Side-chain replacements in a minibinder against a Sporomusaceae protein

The target was a pyridoxamine 5'-phosphate oxidase N-terminal domain-containing protein from Sporomusaceae, and the sequence used may represent one domain of it. Its site was a largely hydrophobic surface of beta strands, bordered by loops bearing aromatic, polar and charged side chains. All structures and changes in binding described here were computed, not measured.

Target sequence: MTNETQCTKSLITINSEIKDVILASPFIALASVSETGQPHLIVVGKVKEIRDDSHLVFGVYKMDVTRQNLSQTGDLQVVAVSGKVGYRFTGKAVVQDSELVFSIHQVDTLL

Starting sequence of the 91-residue binder: SEIEEIARKLIKMVEEGDEEIEIDLASFGFDEDGSSESVARARRKAREIREVAERVSSSDSKLYDALLILYAVLAMFLRLVRRRFSSSSSS

Predicted complex (target, then binder):
């Protein structure tokens, strides 16, 4: 069992309903922000893994600006939608070894 | 509508197998530095997206999901921009 190195606030564990939406979502939006507050938004086609019901893992292919923003602020917002249901996740992320690991600190329902 | 066309382009890009797609915010009129015009344009687009989504049948769930993602992108943009540019403007 490995300690999480990026636990800065209370982690949220998500239930099966939320996990189902994330895994079924054809579109997942990622919003990062630079140290000066400049936003950057990308869309990816899927989450790679939901780890320990509290982390979303994404593959890193390009993401040049996103990676730079995360190195500066670590802030990320993630949105997943499926079947007219959507959730927004707020938290922190780090990029290591071609993986973006996002720690969930807050979940909001869209709409 | 123009919003439906953008949403269908997003669907096509994802279906073509790219695992990462960066959304060019300029395609949606949001590649500004947070000016009041850029914010106003983003708000109009958000309203338009919601109106289109309300017309989408439950049988077209992929289009609805694409519209919802576009709305969420605009909402995130608006939240970030408004926090950044709350002081006096200069031009």

Initially, the binder's third helix laid Leu68, Ile69, Ala72, Val73 and Met76 across target strand residues Ala29, Ala31, Leu41, Val79 and Val81. Its first helix met target Phe27, and the following loop made a backbone hydrogen bond with target Val43. Each trial introduced replacements into the best binder so far, termed the working design.

In the first trial, predicted engagement of the target by the V56E/A72M/R84Q variant waned sharply. Binder Ala72 had rested on target Val79 and binder Arg84 had hydrogen-bonded to target Gln38, while binder Val56 had no stable contact. The variant could not be placed reliably on the target, so the loss could not be traced to any one replacement.

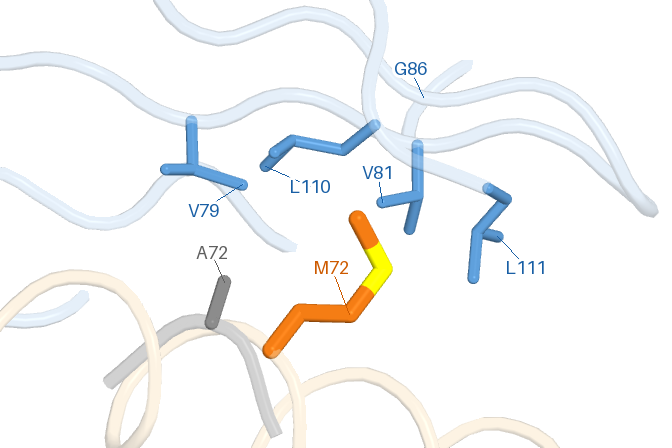
A72M near target Val79, Val81 and Leu110, with the old side chain in gray, the new one in orange and target residues in blue. Only one of the repeated predictions is pictured each time, with dashes for its possible hydrogen bonds; the discussion ignores those that don't recur across predictions.

Predicted binding by the I11N/E20F variant trailed that of the working design. Binder Asn11 kept little of the isoleucine's contact with target Phe27, plausibly because a small polar amide covers an aromatic ring poorly. Binder Phe20 only grazed target Tyr61, whereas the glutamate had lain against target Lys62 and Met63 and hydrogen-bonded to the lysine's backbone. Either loss could have contributed.

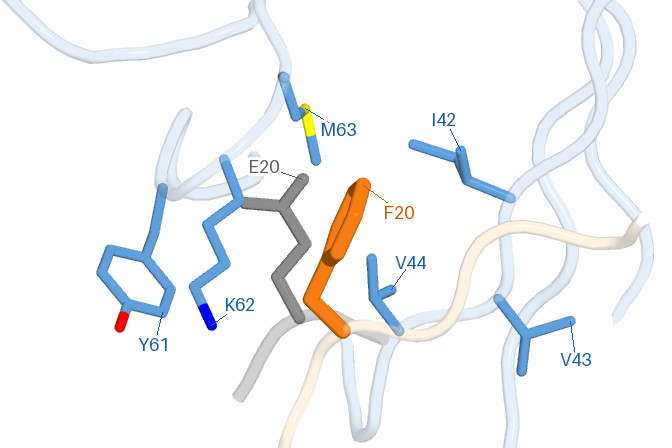
E20F beside target Tyr61, Lys62 and Met63.

The D18E/E20A variant was predicted to engage the target more strongly than the working design did, and was carried forward. Binder Glu18, a methylene longer than the unengaged aspartate, formed a hydrogen bond with target Tyr61 and a salt bridge with target Lys62. Binder Ala20 left target Lys62 and Met63 for Ile42 and Val44, nonpolar partners suited to a methyl group. The contributions of the two replacements were not separated.

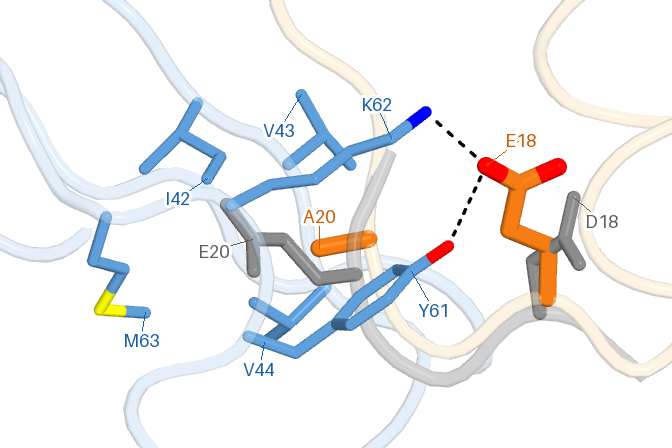
D18E and E20A with target Ile42, Val44, Tyr61 and Lys62.

Modelled engagement by the E19F/E22L/R79K variant fell steeply. In the working design, binder Glu19 touched target Tyr61 and bonded through its backbone to target Gly45, binder Glu22 hydrogen-bonded to target His40, and binder Arg79 lay against target Arg88. The replacements stripped the loop of two carboxylates and retained the positive charge on the helix, but no dependable complex emerged to show what mattered.

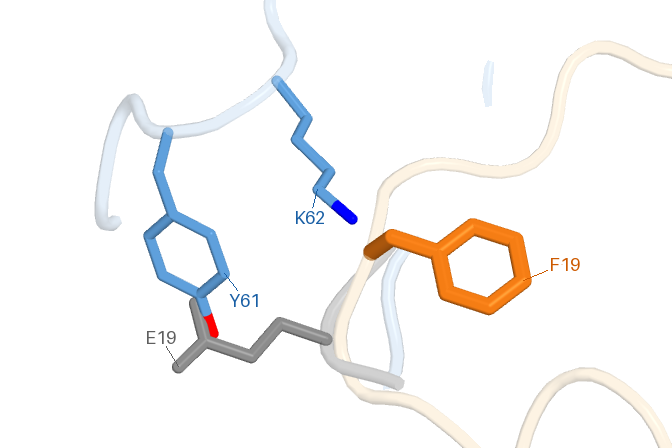
E19F beside target Tyr61 and Lys62.

Computed binding by the E22L/Y64H variant fell short of that of the working design. Binder Leu22 still touched target His40 but could not hydrogen-bond to it, and contact with target Ile42 lapsed. Binder His64 preserved the tyrosine's hydrogen bond to the backbone of target Gly83. This suggested a cost in the loop, where binder Glu18 also lost target Tyr61.

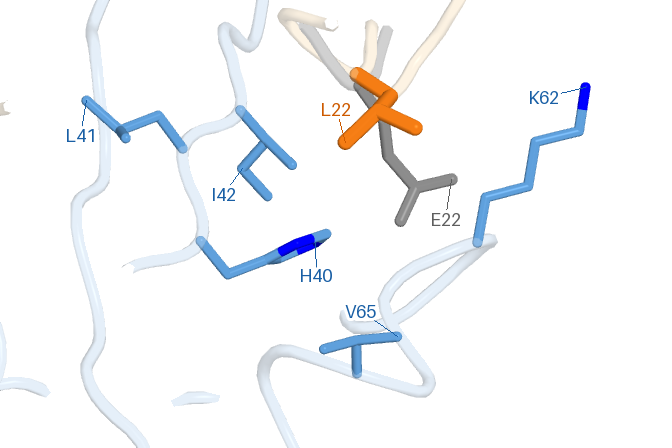
E22L with target His40 and Ile42.

The E22D/E32L variant was expected to engage the target less strongly than the working design did. Binder Asp22 kept the hydrogen bond to target His40 but lost the glutamate's packing against that residue and target Ile42. Binder position 32 had no lasting contact in either form. Taken with the preceding trial, this suggested that binder position 22 benefited from both length and polarity, although neither replacement there was tested alone.

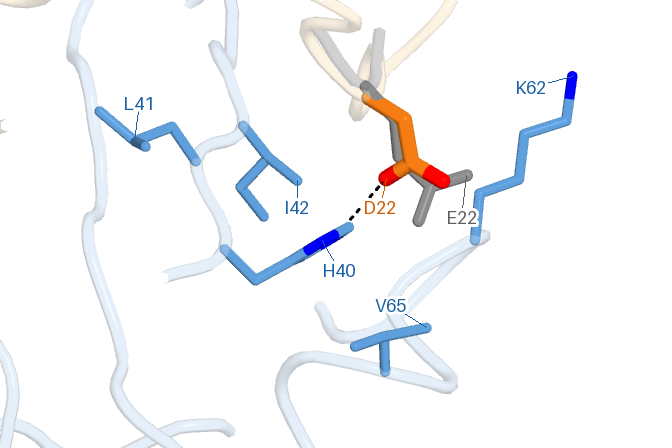
E22D with target His40 and Ile42.

Predicted engagement by the I69M/M76E variant persisted essentially unchanged, and the working design was retained. Binder Met69 stayed on target Phe27 and Ala29 but exchanged target Val79 and Val81 for Val43. Binder Glu76 gave up target Ala31 and Val79 while gaining a hydrogen bond to target Gln77 and a salt bridge with target Arg88. Polar gains may have offset the nonpolar losses.

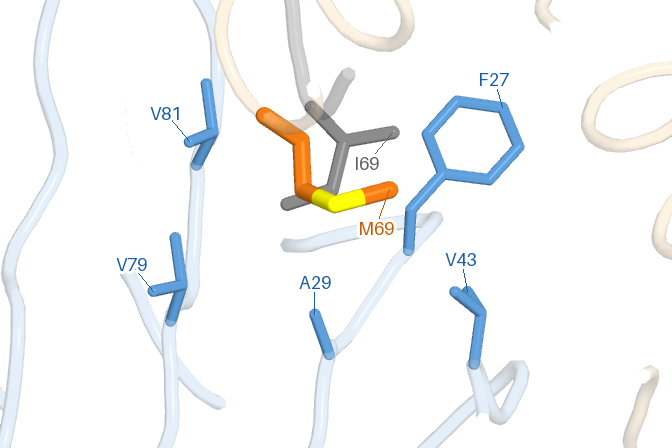
I69M among target Phe27, Ala29, Val43, Val79 and Val81.

Modelled binding by the E18Y/A20W variant lagged far behind that of the working design. Binder Tyr18 kept none of the glutamate's interactions with target Tyr61 and Lys62, and binder Trp20 met target Met63 instead of Ile42 and Val44. The indole was perhaps too bulky for the alanine's place, a reading consistent with the earlier phenylalanine variant.

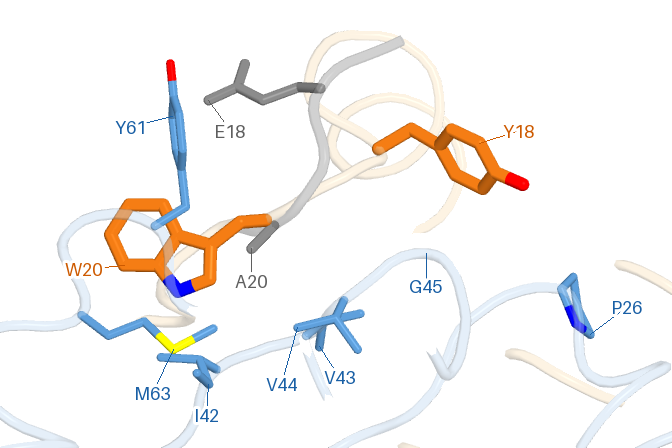
E18Y and A20W with target Ile42, Val44, Tyr61 and Met63.

The E18M/I23L variant was computed to engage the target less strongly than the working design did. Binder Leu23 preserved the backbone hydrogen bond to target Leu41 and added contact with target Val43. Binder Met18, however, found no stable partner, and neighbouring Glu19 lost its backbone bond to target Gly45. Loosening of that stretch of loop seemed the likelier cause.

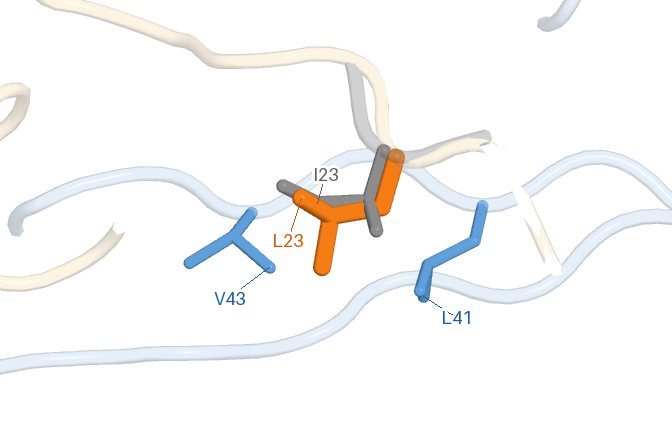
I23L beside target Leu41 and Val43.

Predicted engagement by the A72L/V73A variant intensified, and it became the working design. Whereas binder Ala72 had only brushed target Val79, Val81 and Leu110, the leucine settled against all of them and reached target Leu111. Binder Ala73 maintained contact with target Leu41 despite its smaller size. The leucine probably filled unused hydrophobic space, though the adjacent alanine may have helped the helix to seat.

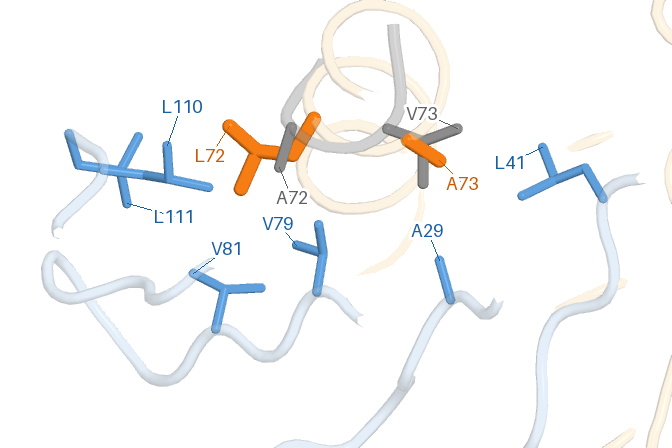
A72L and V73A with target Leu41, Val79, Val81, Leu110 and Leu111.

Computed binding by the I21W/M76H/S90H variant trailed that of the working design by a wide margin. Binder His76 hydrogen-bonded to target Arg88 and touched target Leu110, but abandoned the methionine's place on target Ala29, Ala31, Gln77 and Val79. Binder Trp21 kept the backbone bond to target Val43, although binder Glu18 lost target Tyr61, and binder position 90 remained unengaged. Disturbance of the helix, the loop or both could have been responsible.

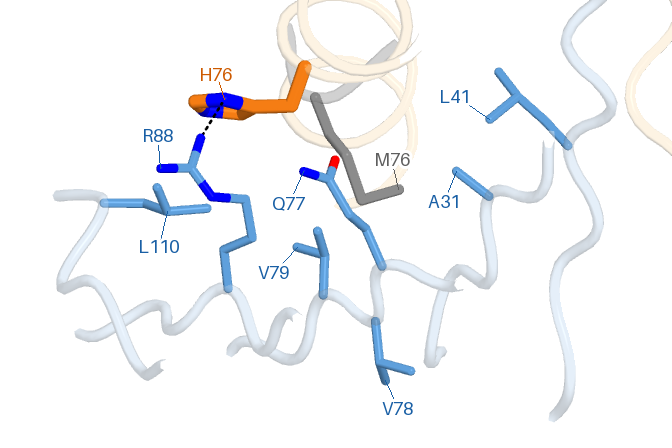
M76H among target Ala31, Gln77, Val79, Arg88 and Leu110.

The I21Y/V81R variant was predicted to engage the target less strongly than the working design did. Binder Arg81 forfeited the valine's nonpolar contact with target Pro39. Binder Tyr21 retained the backbone bond to target Val43, but binder Glu18 and Glu19 lost their hydrogen bonds to target Tyr61 and Gly45, respectively. As with tryptophan, an aromatic ring at this position may have distorted the adjoining loop.

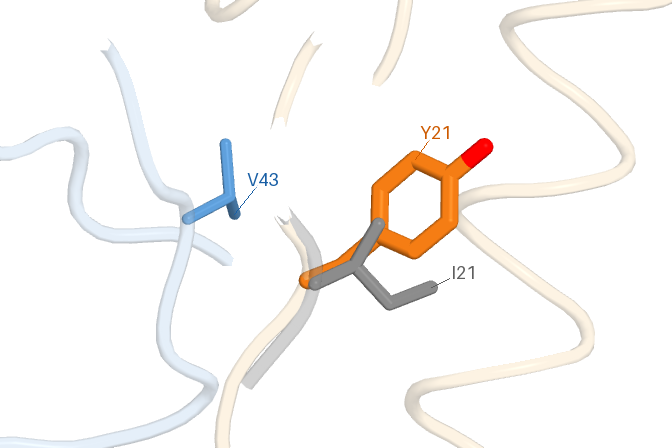
I21Y beside target Val43.

Modelled engagement by the E18L/R50A variant held roughly steady, and the replacements were not adopted. Binder Leu18 lay against target Tyr61 without the glutamate's hydrogen bond or its salt bridge to target Lys62, while binder position 50 stayed out of the interface. The charge thus appeared dispensable. Unlike tyrosine and methionine earlier, leucine preserved contact with the target's aromatic residue, which may have sufficed.

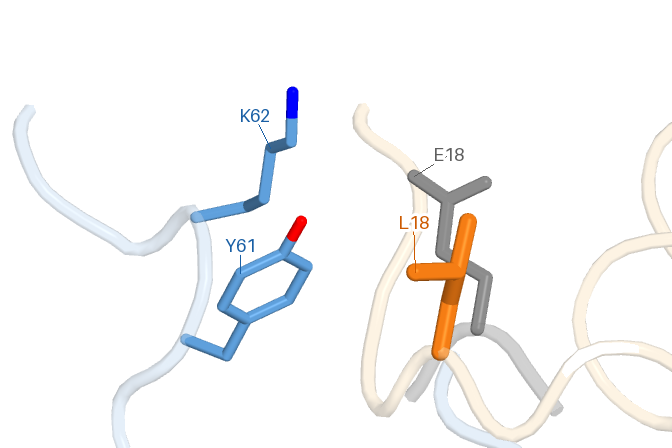
E18L beside target Tyr61 and Lys62.

Predicted binding by the I49A/M76L variant resembled that of the working design, which was kept. Binder Leu76 still met target Ala31 and Gln77 but, being shorter than methionine, no longer reached target Ala29 or Val79. Binder position 49 made no persistent contact before or after. A new hydrogen bond from binder Arg84 to the backbone of target Thr36 may have compensated for the reduced packing.

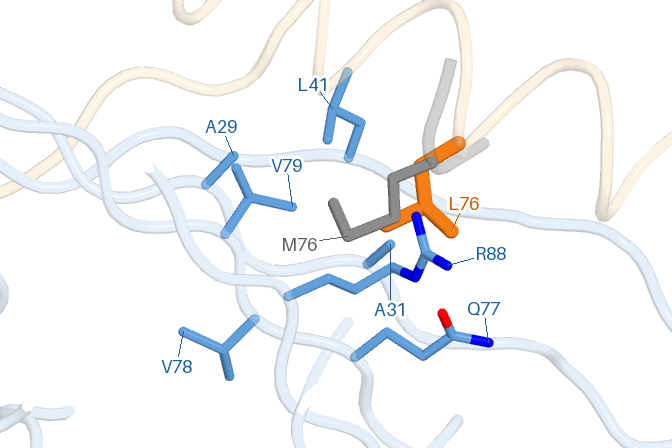
M76L among target Ala29, Ala31, Gln77 and Val79.

The E19V/S57E/D65Q variant was computed to engage the target more strongly than the working design did, and succeeded it. Binder Glu57 formed a salt bridge with target Lys84, where the serine had lacked a partner. Binder Gln65 retained target Pro26 and Phe27, added target Ser82 and hydrogen-bonded to the backbone of target Gly83, plausibly aided by its longer, neutral side chain. Binder Val19 exchanged target Gly45 and Tyr61 for Lys62. The gain belonged to the set as a whole.

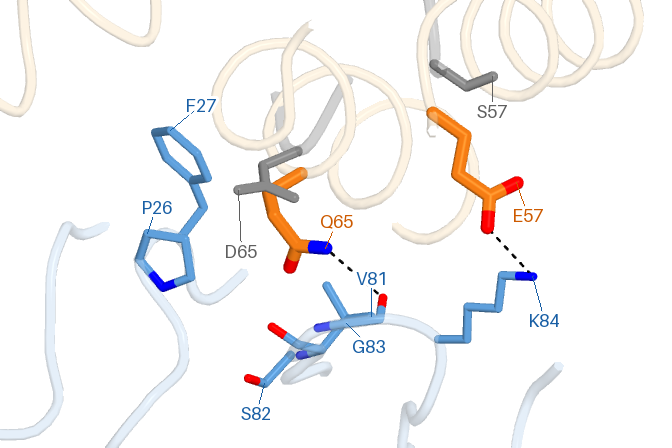
D65Q and S57E with target Pro26, Phe27, Ser82, Gly83 and Lys84.

Predicted engagement by the V19E/Q65D variant waned. Binder Glu19 returned to target Tyr61, and binder Asp65 lost target Ser82 and the bond to target Gly83. Because binder Glu57 remained, this reversal indicated that Val19, Gln65 or both contributed to the preceding gain, although it could not distinguish between them.

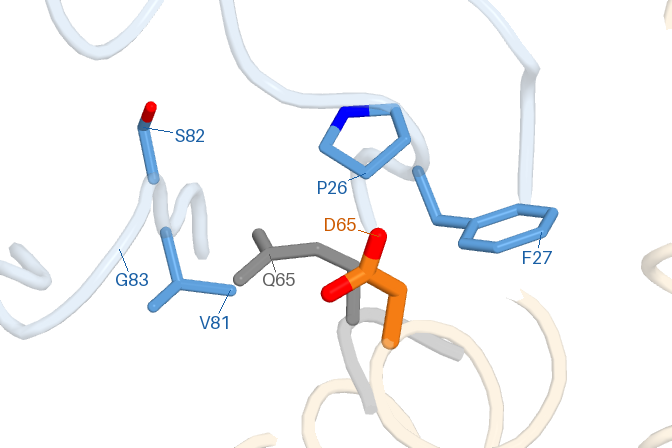
Q65D with target Pro26, Phe27, Ser82 and Gly83.

Modelled binding by the K62L/R79E variant fell far below that of the working design. Binder Leu62 rested against target Pro26 and Phe27, where the lysine had scarcely reached the ring. Binder Glu79 removed a like-charge pairing with target Arg88 but made only marginal contact with it. Binder Ile11 lost target Phe27 and binder Ala20 lost target Met63, yet the contacts did not readily explain so large a decline.

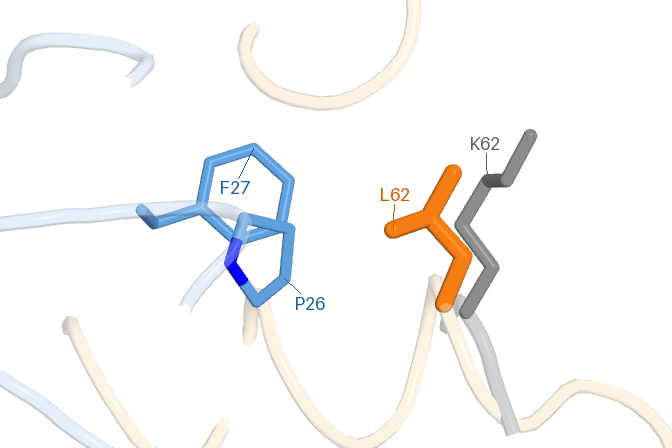
K62L beside target Pro26 and Phe27.

The best design overall therefore carried D18E/E19V/E20A/S57E/D65Q/A72L/V73A. It was predicted to bind far better than the starting design, with a confidently modelled interface.

Final sequence: SEIEEIARKLIKMVEEGEVAIEIDLASFGFDEDGSSESVARARRKAREIREVAERVESSDSKLYQALLILYLALAMFLRLVRRRFSSSSSS

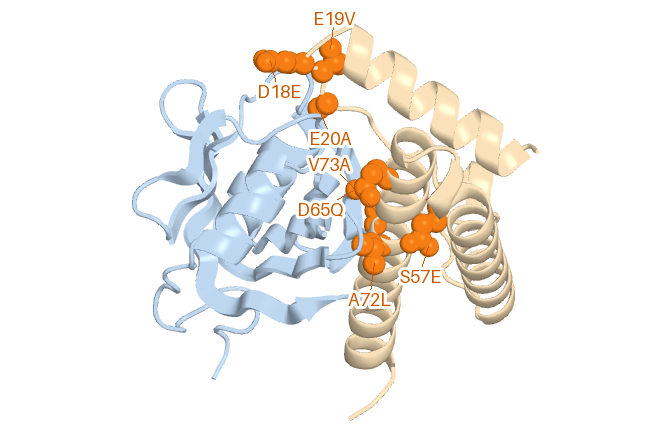
The final complex, with the target in pale blue, the binder in pale orange and side chains that differ from the start as orange spheres.

Overall, the predictions favored a hydrophobic helical face over the target's strands. Binder Leu68, Ile69 and Leu72 covered the patch around target Val79 and Val81, with Leu72 accompanied by a small Ala73, while binder Leu10, Ile11 and Val14 gathered around target Phe27. Binder position 76 accommodated methionine, leucine or glutamate at the boundary between nonpolar and polar surface. At the rim, the favored design used long polar side chains, with binder Glu57, Gln65 and Arg84 reaching target Lys84, Gly83 and Gln38, respectively.

In the binder's loop, the predictions favored isoleucines at positions 21 and 23, backbone-bonded to target Val43 and Leu41, together with valine at 19, alanine at 20 and glutamate at 22. They disfavored variants with aromatic residues at binder positions 18 to 21, asparagine at 11, leucine or aspartate at 22, methionine at 72, histidine at 76, or lysine or glutamate at 79. Since replacements were always made in groups, these preferences applied most securely to the combinations tested.